# Editing an antibody against a Saccharopolyspora zinc finger protein

The target is a zinc finger protein from Saccharopolyspora, or possibly one domain of it.

Target sequence: MRETVYWLVGPGAKVRHAVEFAPGTFPGGQLLPTVCHRWIKVPFAGRGAAIDAITDRCHDCTDSVRPHQPCEVTWNA

Starting antibody Fv, numbered sequentially along each chain: VH: EVKLLESGPGLVAPSESLSITCTISGFSLTSYFVSWIRQPPGKGLEWLGVIMPQGYTRFNSLFKSRLSITRDNSKSQVFLEMDSLQTDDTAMYYCAKAGENQPIAYWGQGTSVTVSS VL: EIVMTQSPKFMSTSIGDRVNITCKATQNVGDFLTWYQQKPGQSPQALIFLAAKRNTGVPARFTGSGSGTDFTLTINNVKSEDLADYFCLQNNSPTSTFGSGTKLEIK

Co-folded model of the target and the binder:
Amino acid sequence: MRETVYWLVGPGAKVRHAVEFAPGTFPGGQLLPTVCHRWIKVPFAGRGAAIDAITDRCHDCTDSVRPHQPCEVTWNA
Amino acid sequence: EVKLLESGPGLVAPSESLSITCTISGFSLTSYFVSWIRQPPGKGLEWLGVIMPQGYTRFNSLFKSRLSITRDNSKSQVFLEMDSLQTDDTAMYYCAKAGENQPIAYWGQGTSVTVSS
Amino acid sequence: EIVMTQSPKFMSTSIGDRVNITCKATQNVGDFLTWYQQKPGQSPQALIFLAAKRNTGVPARFTGSGSGTDFTLTINNVKSEDLADYFCLQNNSPTSTFGSGTKLEIK
């Protein structure tokens, strides 16, 4: 079974980071570690339009993800 | 109860390789980061690298060419391997588990490694 | 790589004193700063995470402050059991980095 990573934007961030667990199972404001060894906050529900428009991806996360070729989901709040 | 226990060779000759096993209990390697840190005698802490729930790894760039971190989830073990040891690699070696809001929260006891002729 | 410069390197203090230990980062690390205490012969233990939040069981006399690049651990009313090395750790980059350490001695 292929693993899945979720590309999400924390509040105030300019790029998406990949996380290993579905962010929807965590409340807004909870910290999640990213595959680039950073920590981001789960965005709060209903805050999505400007955040969801951010499509750029963290280079360090992209480098981590590329060799593993997981399933990739763009996560929107 | 979260526990981490490091087991290593104790003494290693220069230019040889180091292999340390971290045996964990009280959590799943598929749920939490495990990090490796070392501390040369009388000196500070050096972060070596991390293995993540889906097997992603990151390494300190100063050591990247010499380090390997792998695991066996069924045995609850994480492995650190380091090549081409020199005397300045003498240190206490620790593995550590991430907490809910911090990457390095629960530490093992450490295992001492001396690199000497 | 983000370098964490810790000051002072050594500090000798008396029971009851207030001690300040600082960490300065070469790049903004936000609030992603943890303070550790390492008593003689022991593994490090987390004191403060997210710059200012006390870990479970940590006495209120330990406080953390700062954000971005400048961080302070304050120990109020120093006690004999506070004899230890203290380290900061940043976690806002692919390589985590520790500060150089502060040795606290009690007179």
């Amino acid at each position: 079974m292929r693993e899945t990573v979720y590309w999400l934007v924390g509040p105030g961030a300019k790029v998406r980071h990949a996380v290993e667990f579905a962010p929807g199972t965590f409340p807004g404001g909870q910290l999640l570690p990213t595959v680039c060894h950073r920590w981001i906050k789960v965005p709060f529900a209903g805050r999505g339009a400007a955040i969801d428009a951010i499509t750029d991806r963290c280079h360090d996360c992209t480098d981590s993800v590329r060799p593993h070729q997981p399933c990739e989901v763009t996560w929107n709040a | 109860e979260v526990k981490l226990l490091e087991s290593g060779p104790g003494l290693v000759a220069p230019s040889e390789s180091l292999s340390i096993t971290c045996t964990i209990s009280g959590f799943s390697l598929t749920s939490y980061f495990v990090s490796w840190i070392r501390q040369p005698p009388g000196k500070g802490l050096e972060w070596l690298g991390v293995i993540m729930p889906q097997g992603y790894t990151r390494f300190n760039s100063l050591f990247k060419s010499r380090l390997s971190i792998t695991r066996d989830n069924s045995k609850s073990q994480v492995f650190l391997e380091m090549d081409s040891l020199q005397t300045d690699d003498t240190a206490m070696y620790y593995c550590a588990k991430a907490g809910e809001n911090q990457p390095i929260a629960y530490w093992g006891q450490g295992t001492s490694v001396t690199v000497s002729s | 790589e983000i370098v964490m410069t810790q000051s002072p390197k050594f500090m000798s203090t008396s029971i009851g004193d207030r001690v300040n230990i600082t960490c300065k980062a070469t790049q903004n690390v936000g609030d992603f700063l943890t303070w550790y205490q390492q008593k003689p012969g022991q593994s490090p233990q987390a004191l403060i995470f997210l710059a200012a939040k006390r870990n479970t069981g940590v006495p209120a006399r330990f406080t953390g402050s700062g954000s971005g690049t400048d961080f302070t651990l304050t120990i109020n009313n120093v006690k004999s059991e506070d004899l230890a090395d203290y380290f900061c750790l940043q976690n806002n980059s692919p390589t985590s980095t520790f500060g150089s350490g502060t040795k606290l001695e009690i007179k």

All structures and binding effects described here were computed, not measured.

## The loops around target His37 and Arg38

The first trial combined heavy-chain Phe33Tyr/Glu100Arg with light-chain Asn92Arg/Pro94Phe. The modelled interface deteriorated sharply, and the variant could not be placed reliably on the target. In the starting design, heavy-chain Phe33 lay against target Pro33 and His37, while light-chain Pro94 met target Arg38 and Asp60 and hydrogen-bonded to His37 through its backbone. The other two positions made only marginal contact. A new positive charge near target Arg38, or a bulky ring at light-chain 94, may have fitted poorly, but no single edit could be blamed. The starting design remained the template, the best design so far on which each trial was built.

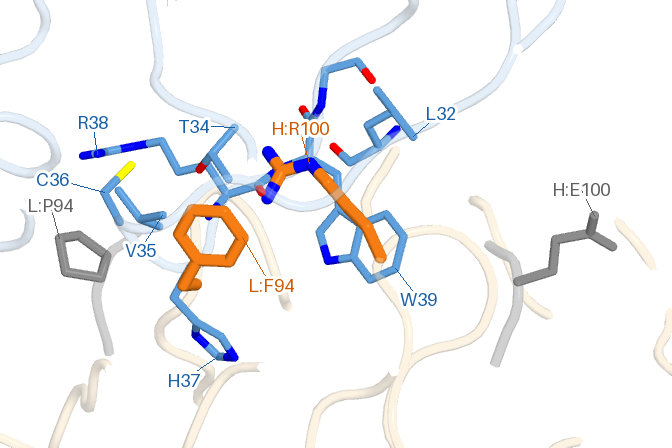
Light-chain Pro94Phe and heavy-chain Glu100Arg overlaid on the template's pose near target His37, Arg38 and Trp39, with old side chains gray, new ones orange and target residues blue. The close-ups each come from a single predicted structure, whose polar contacts are dashed; the text follows the consensus of the predictions, so the two can differ.

Next came heavy-chain Tyr56Gly/Arg58Lys with light-chain Phe32Tyr/Asn91Asp, and the modelled interface again deteriorated badly. No dependable binding position emerged. Heavy-chain Tyr56 had covered a broad target patch formed by Val5, Glu20, Val35, Ser64, Val65 and His68, and Arg58 had hydrogen-bonded to target Ser64 and the Asp60 backbone. Glycine has no side chain to cover that patch, which makes it a plausible culprit among the four edits.

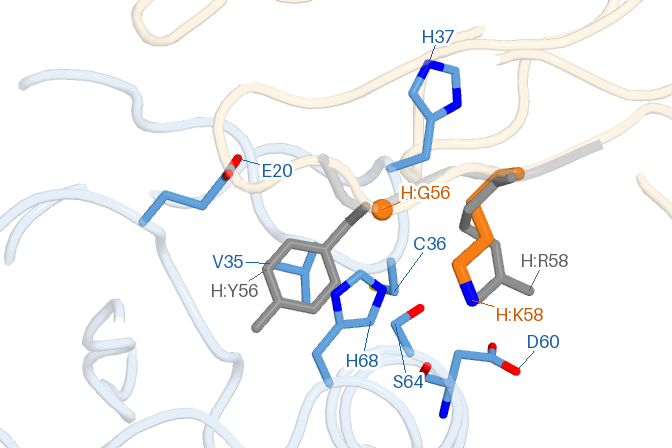
Heavy-chain Tyr56Gly/Arg58Lys overlaid on the template's pose, with target Glu20, Val35, Asp60, Ser64 and His68.

Light-chain Asn92Thr was then tried alone. The modelled interface deteriorated severely, leaving the antibody's placement uncertain. Asn92 had only grazed target Arg38, so the contacts do not explain so large an effect.

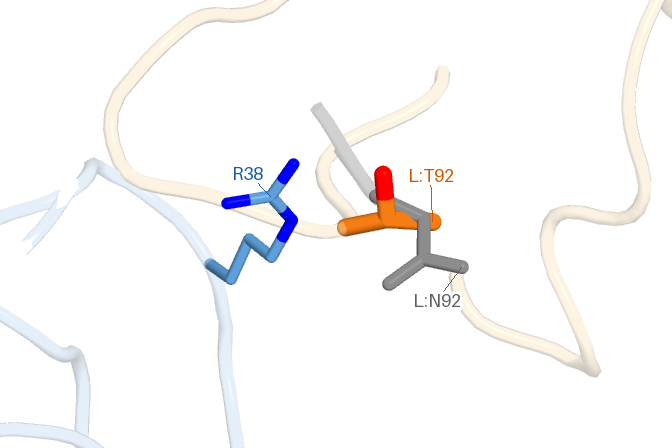
Light-chain Asn92Thr overlaid on the template's pose beside target Arg38.

## The heavy chain's first and second loops

With heavy-chain Phe33Tyr on its own, the modelled interface improved. Tyrosine kept the ring contacts with target Pro33 and His37, and it also packed against and hydrogen-bonded to target Trp39. Its hydroxyl probably suited a spot that offered both ring surfaces and a polar partner. Elsewhere, heavy-chain Asn101 gained a hydrogen bond to the target Leu31 backbone and light-chain Asp31 formed a salt bridge with target Lys41, although contacts with target Asp60 and Val65 fell away. This variant became the template.

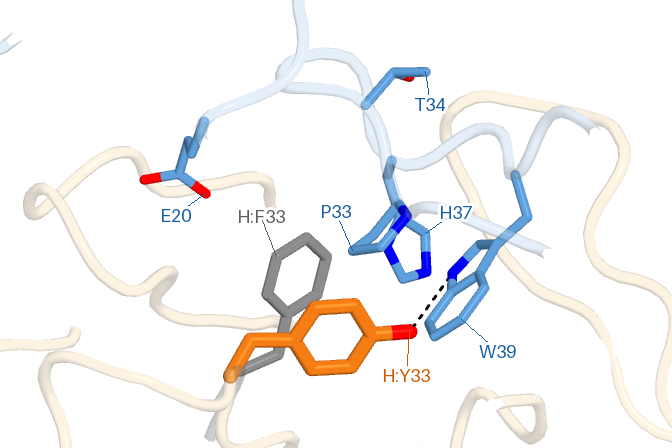
Heavy-chain Phe33Tyr with target Pro33, His37 and Trp39.

Heavy-chain Arg58Thr followed, and the modelled interface deteriorated markedly. Arginine had lain along target Cys36 and His37 and reached Ser64 with a hydrogen bond, whereas the much shorter threonine only brushed Val35 and His37. The newly gained links to target Leu31 and Lys41 also disappeared. In this setting, the loss of reach seems to have unsettled more than the immediate neighbourhood, and Arg58 stayed.

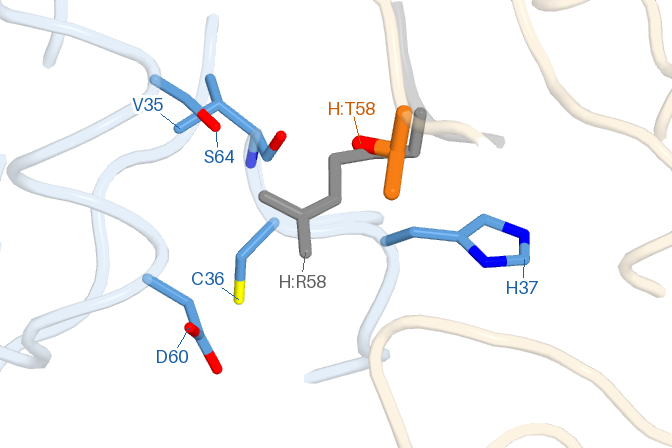
Heavy-chain Arg58Thr with target Val35, Cys36, His37 and Ser64.

After heavy-chain Pro53Ala, the modelled interface was essentially unchanged. Proline had rested against target Glu20 and Phe21. Alanine kept the Phe21 contact and made a backbone hydrogen bond to Glu20, plausibly through the amide hydrogen that proline lacks. That bond may simply have offset the smaller contact surface. The edit was not carried into the next trial.

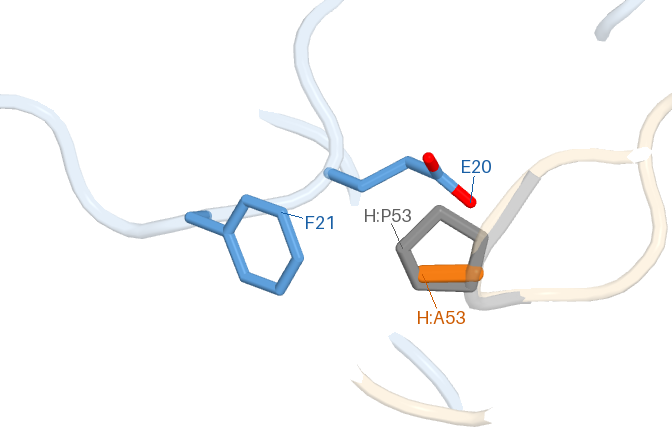
Heavy-chain Pro53Ala next to target Glu20 and Phe21.

## The surface from target Leu31 to Trp39

The pair of light-chain edits Phe32Ile/Asn92Thr improved the modelled interface. Isoleucine gave up phenylalanine's contact with target Ile40 but still met Leu31 and Trp39, a hydrophobic surface well suited to a branched aliphatic side chain. Thr92 stayed at the fringe, close to target Arg38 and Trp39. Nearby, light-chain Asn91 formed a backbone-to-backbone hydrogen bond with target Trp39, and heavy-chain Asn101 settled against target Gln30. Heavy-chain Tyr33, meanwhile, drew away from target His37 and Trp39.

Asn92Thr had been damaging in the starting design, so its effect apparently depended on the surrounding residues. Phe32Ile was never tested alone, and the gain belongs to the pair. Both edits entered the template.

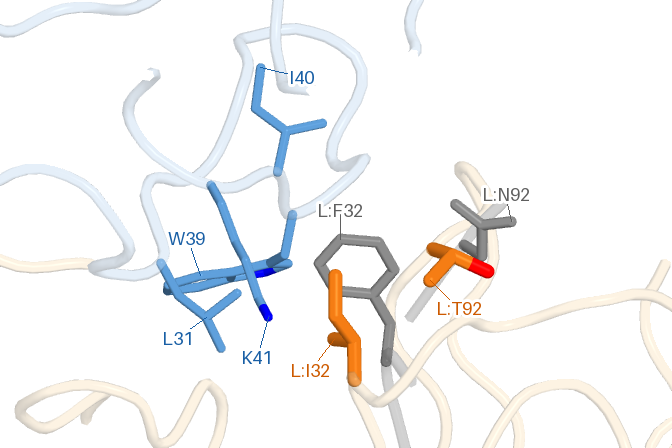
Light-chain Phe32Ile/Asn92Thr with target Leu31, Trp39, Ile40 and Lys41.

The next trial joined heavy-chain Tyr33Leu/Pro53Ala/Arg58Thr to light-chain Pro94Thr, and the modelled interface improved. Heavy-chain Tyr33 had by then been contacting target Glu20, Phe21 and Pro33. Leucine kept Pro33 and restored the contact with Trp39 using a purely nonpolar side chain. Heavy-chain Ala53 again hydrogen-bonded to target Glu20 and touched Phe21, while its neighbour Met52 left target His37 and spread over Glu20, Pro33 and Thr34.

Heavy-chain Thr58 held on to target His37 but lost arginine's contacts with Cys36 and Ser64. Light-chain Thr94 kept the backbone bond to His37 and the contact with Arg38, and added Cys36 and Asp60. It may thus have covered some of the surface that arginine vacated, which could explain why Arg58Thr was tolerated this time. All four edits were carried forward, with the credit shared.

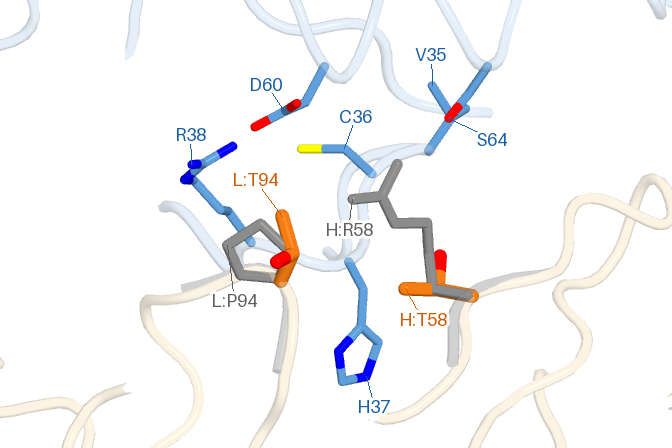
Light-chain Pro94Thr and heavy-chain Arg58Thr around target Cys36, His37, Arg38, Asp60 and Ser64.

Heavy-chain Tyr56Arg was then paired with light-chain Ile32Gly. The modelled interface deteriorated steeply, and no trustworthy complex was obtained. Arginine replaced a flat ring with a flexible, charged chain over the patch around target Val5 and Val35, while glycine removed the side chain that met target Leu31 and Trp39. Either change could have cost important packing.

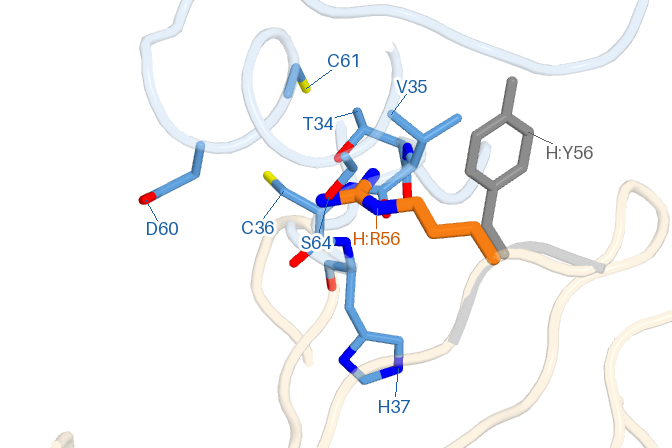
Heavy-chain Tyr56Arg overlaid on the template's pose, with target Val35, Cys36, Asp60 and Ser64.

## The CDR-L3 loop and its heavy-chain neighbours

Light-chain Thr92Val/Thr94Arg left the modelled interface about where it was. Valine, like threonine, made only glancing contact near target Arg38. Arg94 kept the backbone bond to target His37 and added a hydrogen bond to the Cys36 backbone and a salt bridge with Asp60. It also brought its positive charge close to target Arg38, and that repulsion may have cancelled the gains. The template kept both threonines.

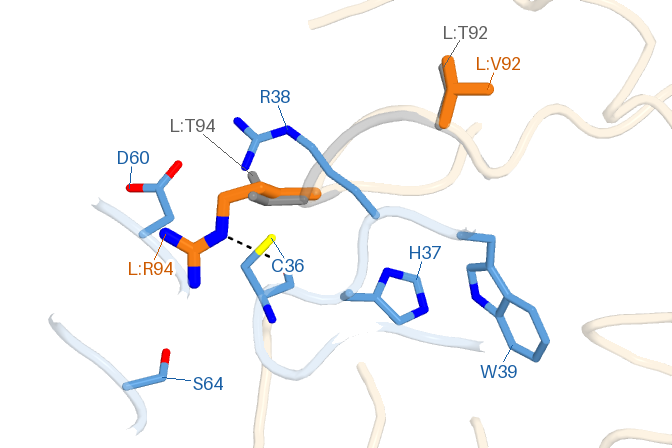
Light-chain Thr92Val/Thr94Arg with target Cys36, His37, Arg38 and Asp60.

When heavy-chain Tyr56Asn/Asn101Lys/Pro103Leu was combined with light-chain Asn91Tyr, the modelled interface deteriorated drastically. The antibody no longer had a well-defined position. Asparagine offered far less surface than heavy-chain Tyr56, and the other edits all altered residues lining target Gln30, Leu31 and Trp39. Larger side chains there may have disturbed the close approach needed for the hydrogen bonds to the target backbone, though the edits cannot be separated.

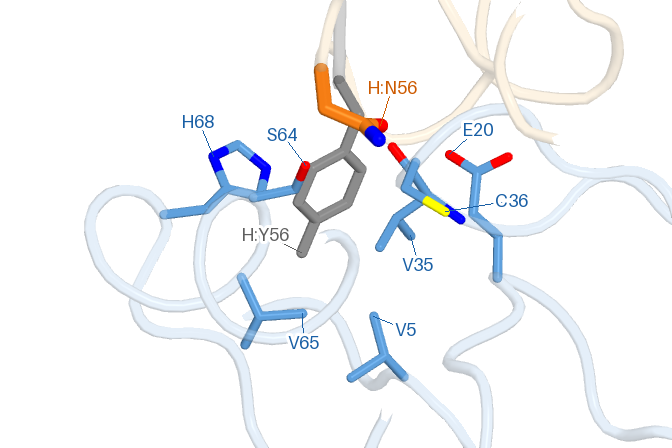
Heavy-chain Tyr56Asn overlaid on the template's pose, with target Val5, Glu20, Val35, Ser64 and His68.

A large deterioration of the modelled interface followed heavy-chain Met52Tyr with light-chain Thr94Arg, and the binding geometry was left unresolved. Heavy-chain Met52 had fitted along target Glu20, Pro33, Thr34 and Val35. Because Thr94Arg had been tolerated in an earlier pairing, suspicion falls mainly on the tyrosine, whose rigid ring may not follow a surface that flexible methionine could.

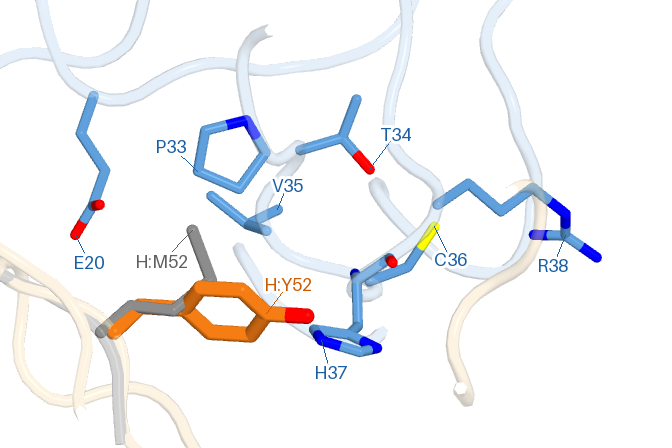
Heavy-chain Met52Tyr overlaid on the template's pose near target Glu20, Pro33, Thr34 and Val35.

## CDR-H3, CDR-L1 and the target's strands

Heavy-chain Ser31Pro/Ala98Val/Asn101Tyr was tested with light-chain Ile32Met, and the modelled interface deteriorated considerably. Heavy-chain Pro31 stayed peripheral to target Phe21, and Val98 gained contact with target Trp39. However, heavy-chain Tyr101 lost asparagine's hydrogen bond to the target Leu31 backbone, and light-chain Met32 reached Leu31 but no longer Trp39. Heavy-chain Leu33 also left Trp39, and the backbone bonds from light-chain Asn91 and Thr94 were broken. New hydrogen bonds to target Val35 and His37 apparently did not compensate.

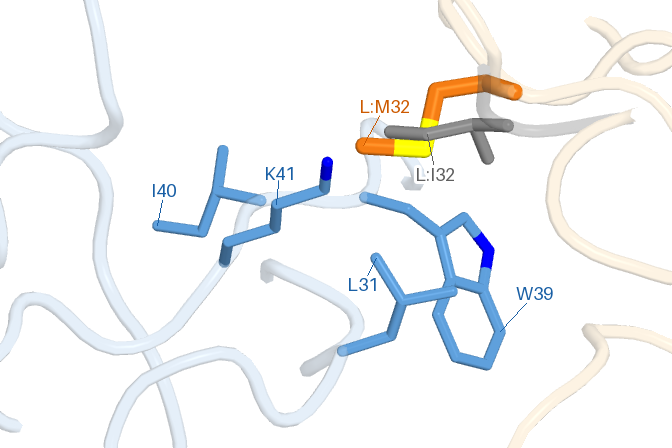
Light-chain Ile32Met with target Leu31, Trp39, Ile40 and Lys41.

With heavy-chain Pro103Ala and light-chain Ile32Met, the modelled interface deteriorated so far that no credible arrangement was found. Both original residues had pressed against target Leu31 and Trp39. Shrinking one and making the other more flexible probably loosened the fit to this hydrophobic surface.

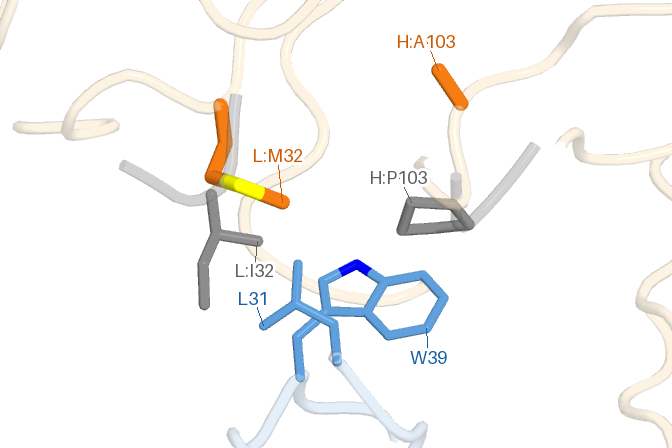
Light-chain Ile32Met and heavy-chain Pro103Ala with target Leu31 and Trp39.

Heavy-chain Thr58Tyr with light-chain Asp31Pro also made the modelled interface deteriorate greatly, leaving no convincing placement. Proline removed the charge that had paired with target Lys41 and may have constrained the loop. Tyrosine put a large ring where threonine had sat against target His37. Either could have been responsible, and neither was kept.

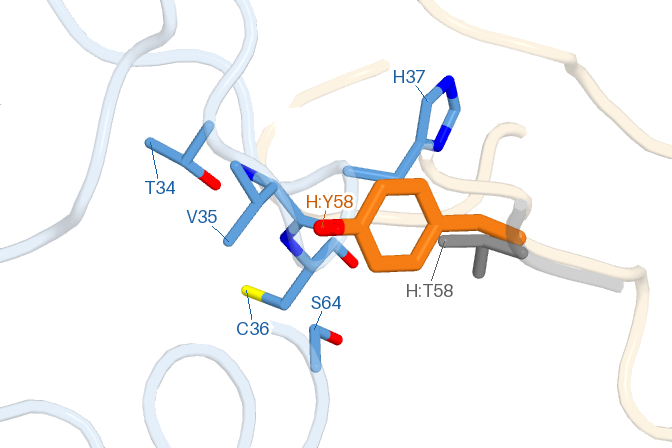
Heavy-chain Thr58Tyr overlaid on the template's pose, with target Val35, Cys36, His37 and Ser64.

## What this target wants from a binder

The best design was the template from the eighth trial, carrying heavy-chain Phe33Leu/Pro53Ala/Arg58Thr and light-chain Phe32Ile/Asn92Thr/Pro94Thr relative to the start. Its modelled interface was confidently placed and greatly improved over the original.

Final sequence: VH: EVKLLESGPGLVAPSESLSITCTISGFSLTSYLVSWIRQPPGKGLEWLGVIMAQGYTTFNSLFKSRLSITRDNSKSQVFLEMDSLQTDDTAMYYCAKAGENQPIAYWGQGTSVTVSS VL: EIVMTQSPKFMSTSIGDRVNITCKATQNVGDILTWYQQKPGQSPQALIFLAAKRNTGVPARFTGSGSGTDFTLTINNVKSEDLADYFCLQNTSTTSTFGSGTKLEIK

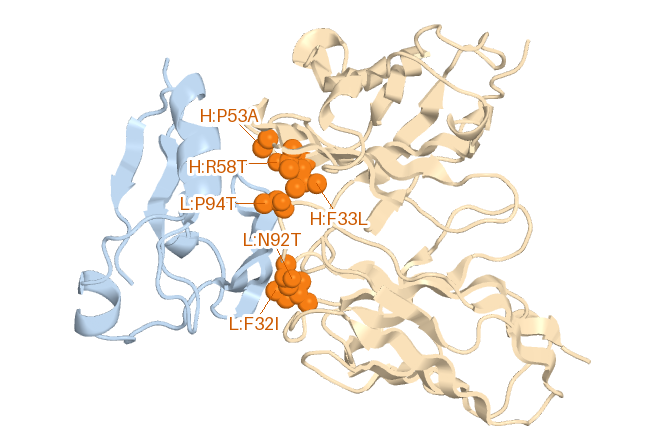
The whole final complex, with the target pale blue, the binder pale orange and side chains that differ from the start shown as orange spheres.

The predictions favor compact hydrophobic side chains around target Leu31, Pro33 and Trp39, supplied here by heavy-chain Leu33 and Pro103 and light-chain Ile32. They also favor flexible heavy-chain Met52 along target Pro33 to Val35, and aromatic Tyr56 across the patch from target Val5 to His68. Target His37 was enclosed by heavy-chain Trp47, Val50 and Thr58. The small threonine was favored only in a combination that included light-chain Thr94.

The favored polar contacts relied heavily on backbone atoms. Heavy-chain Ala53 and Gln54 bonded to target Glu20, Gln54 also to Thr4, and Asn101 to Leu31. Light-chain Asn91 and Thr94 bonded to target Trp39 and His37, and acidic Asp31 paired with target Lys41.

The predictions argue against replacing heavy-chain Tyr56 or Pro103, placing aromatic rings at heavy-chain 52, 58 or 101, or using glycine or methionine at light-chain 32, although all of these were tested only alongside other edits. A positive charge aimed at target Asp60 brought no net predicted gain beside Arg38. Heavy-chain 58 and light-chain 92 are best judged together with their neighbours, since the same edit at each appeared in both a poorer design and a better one.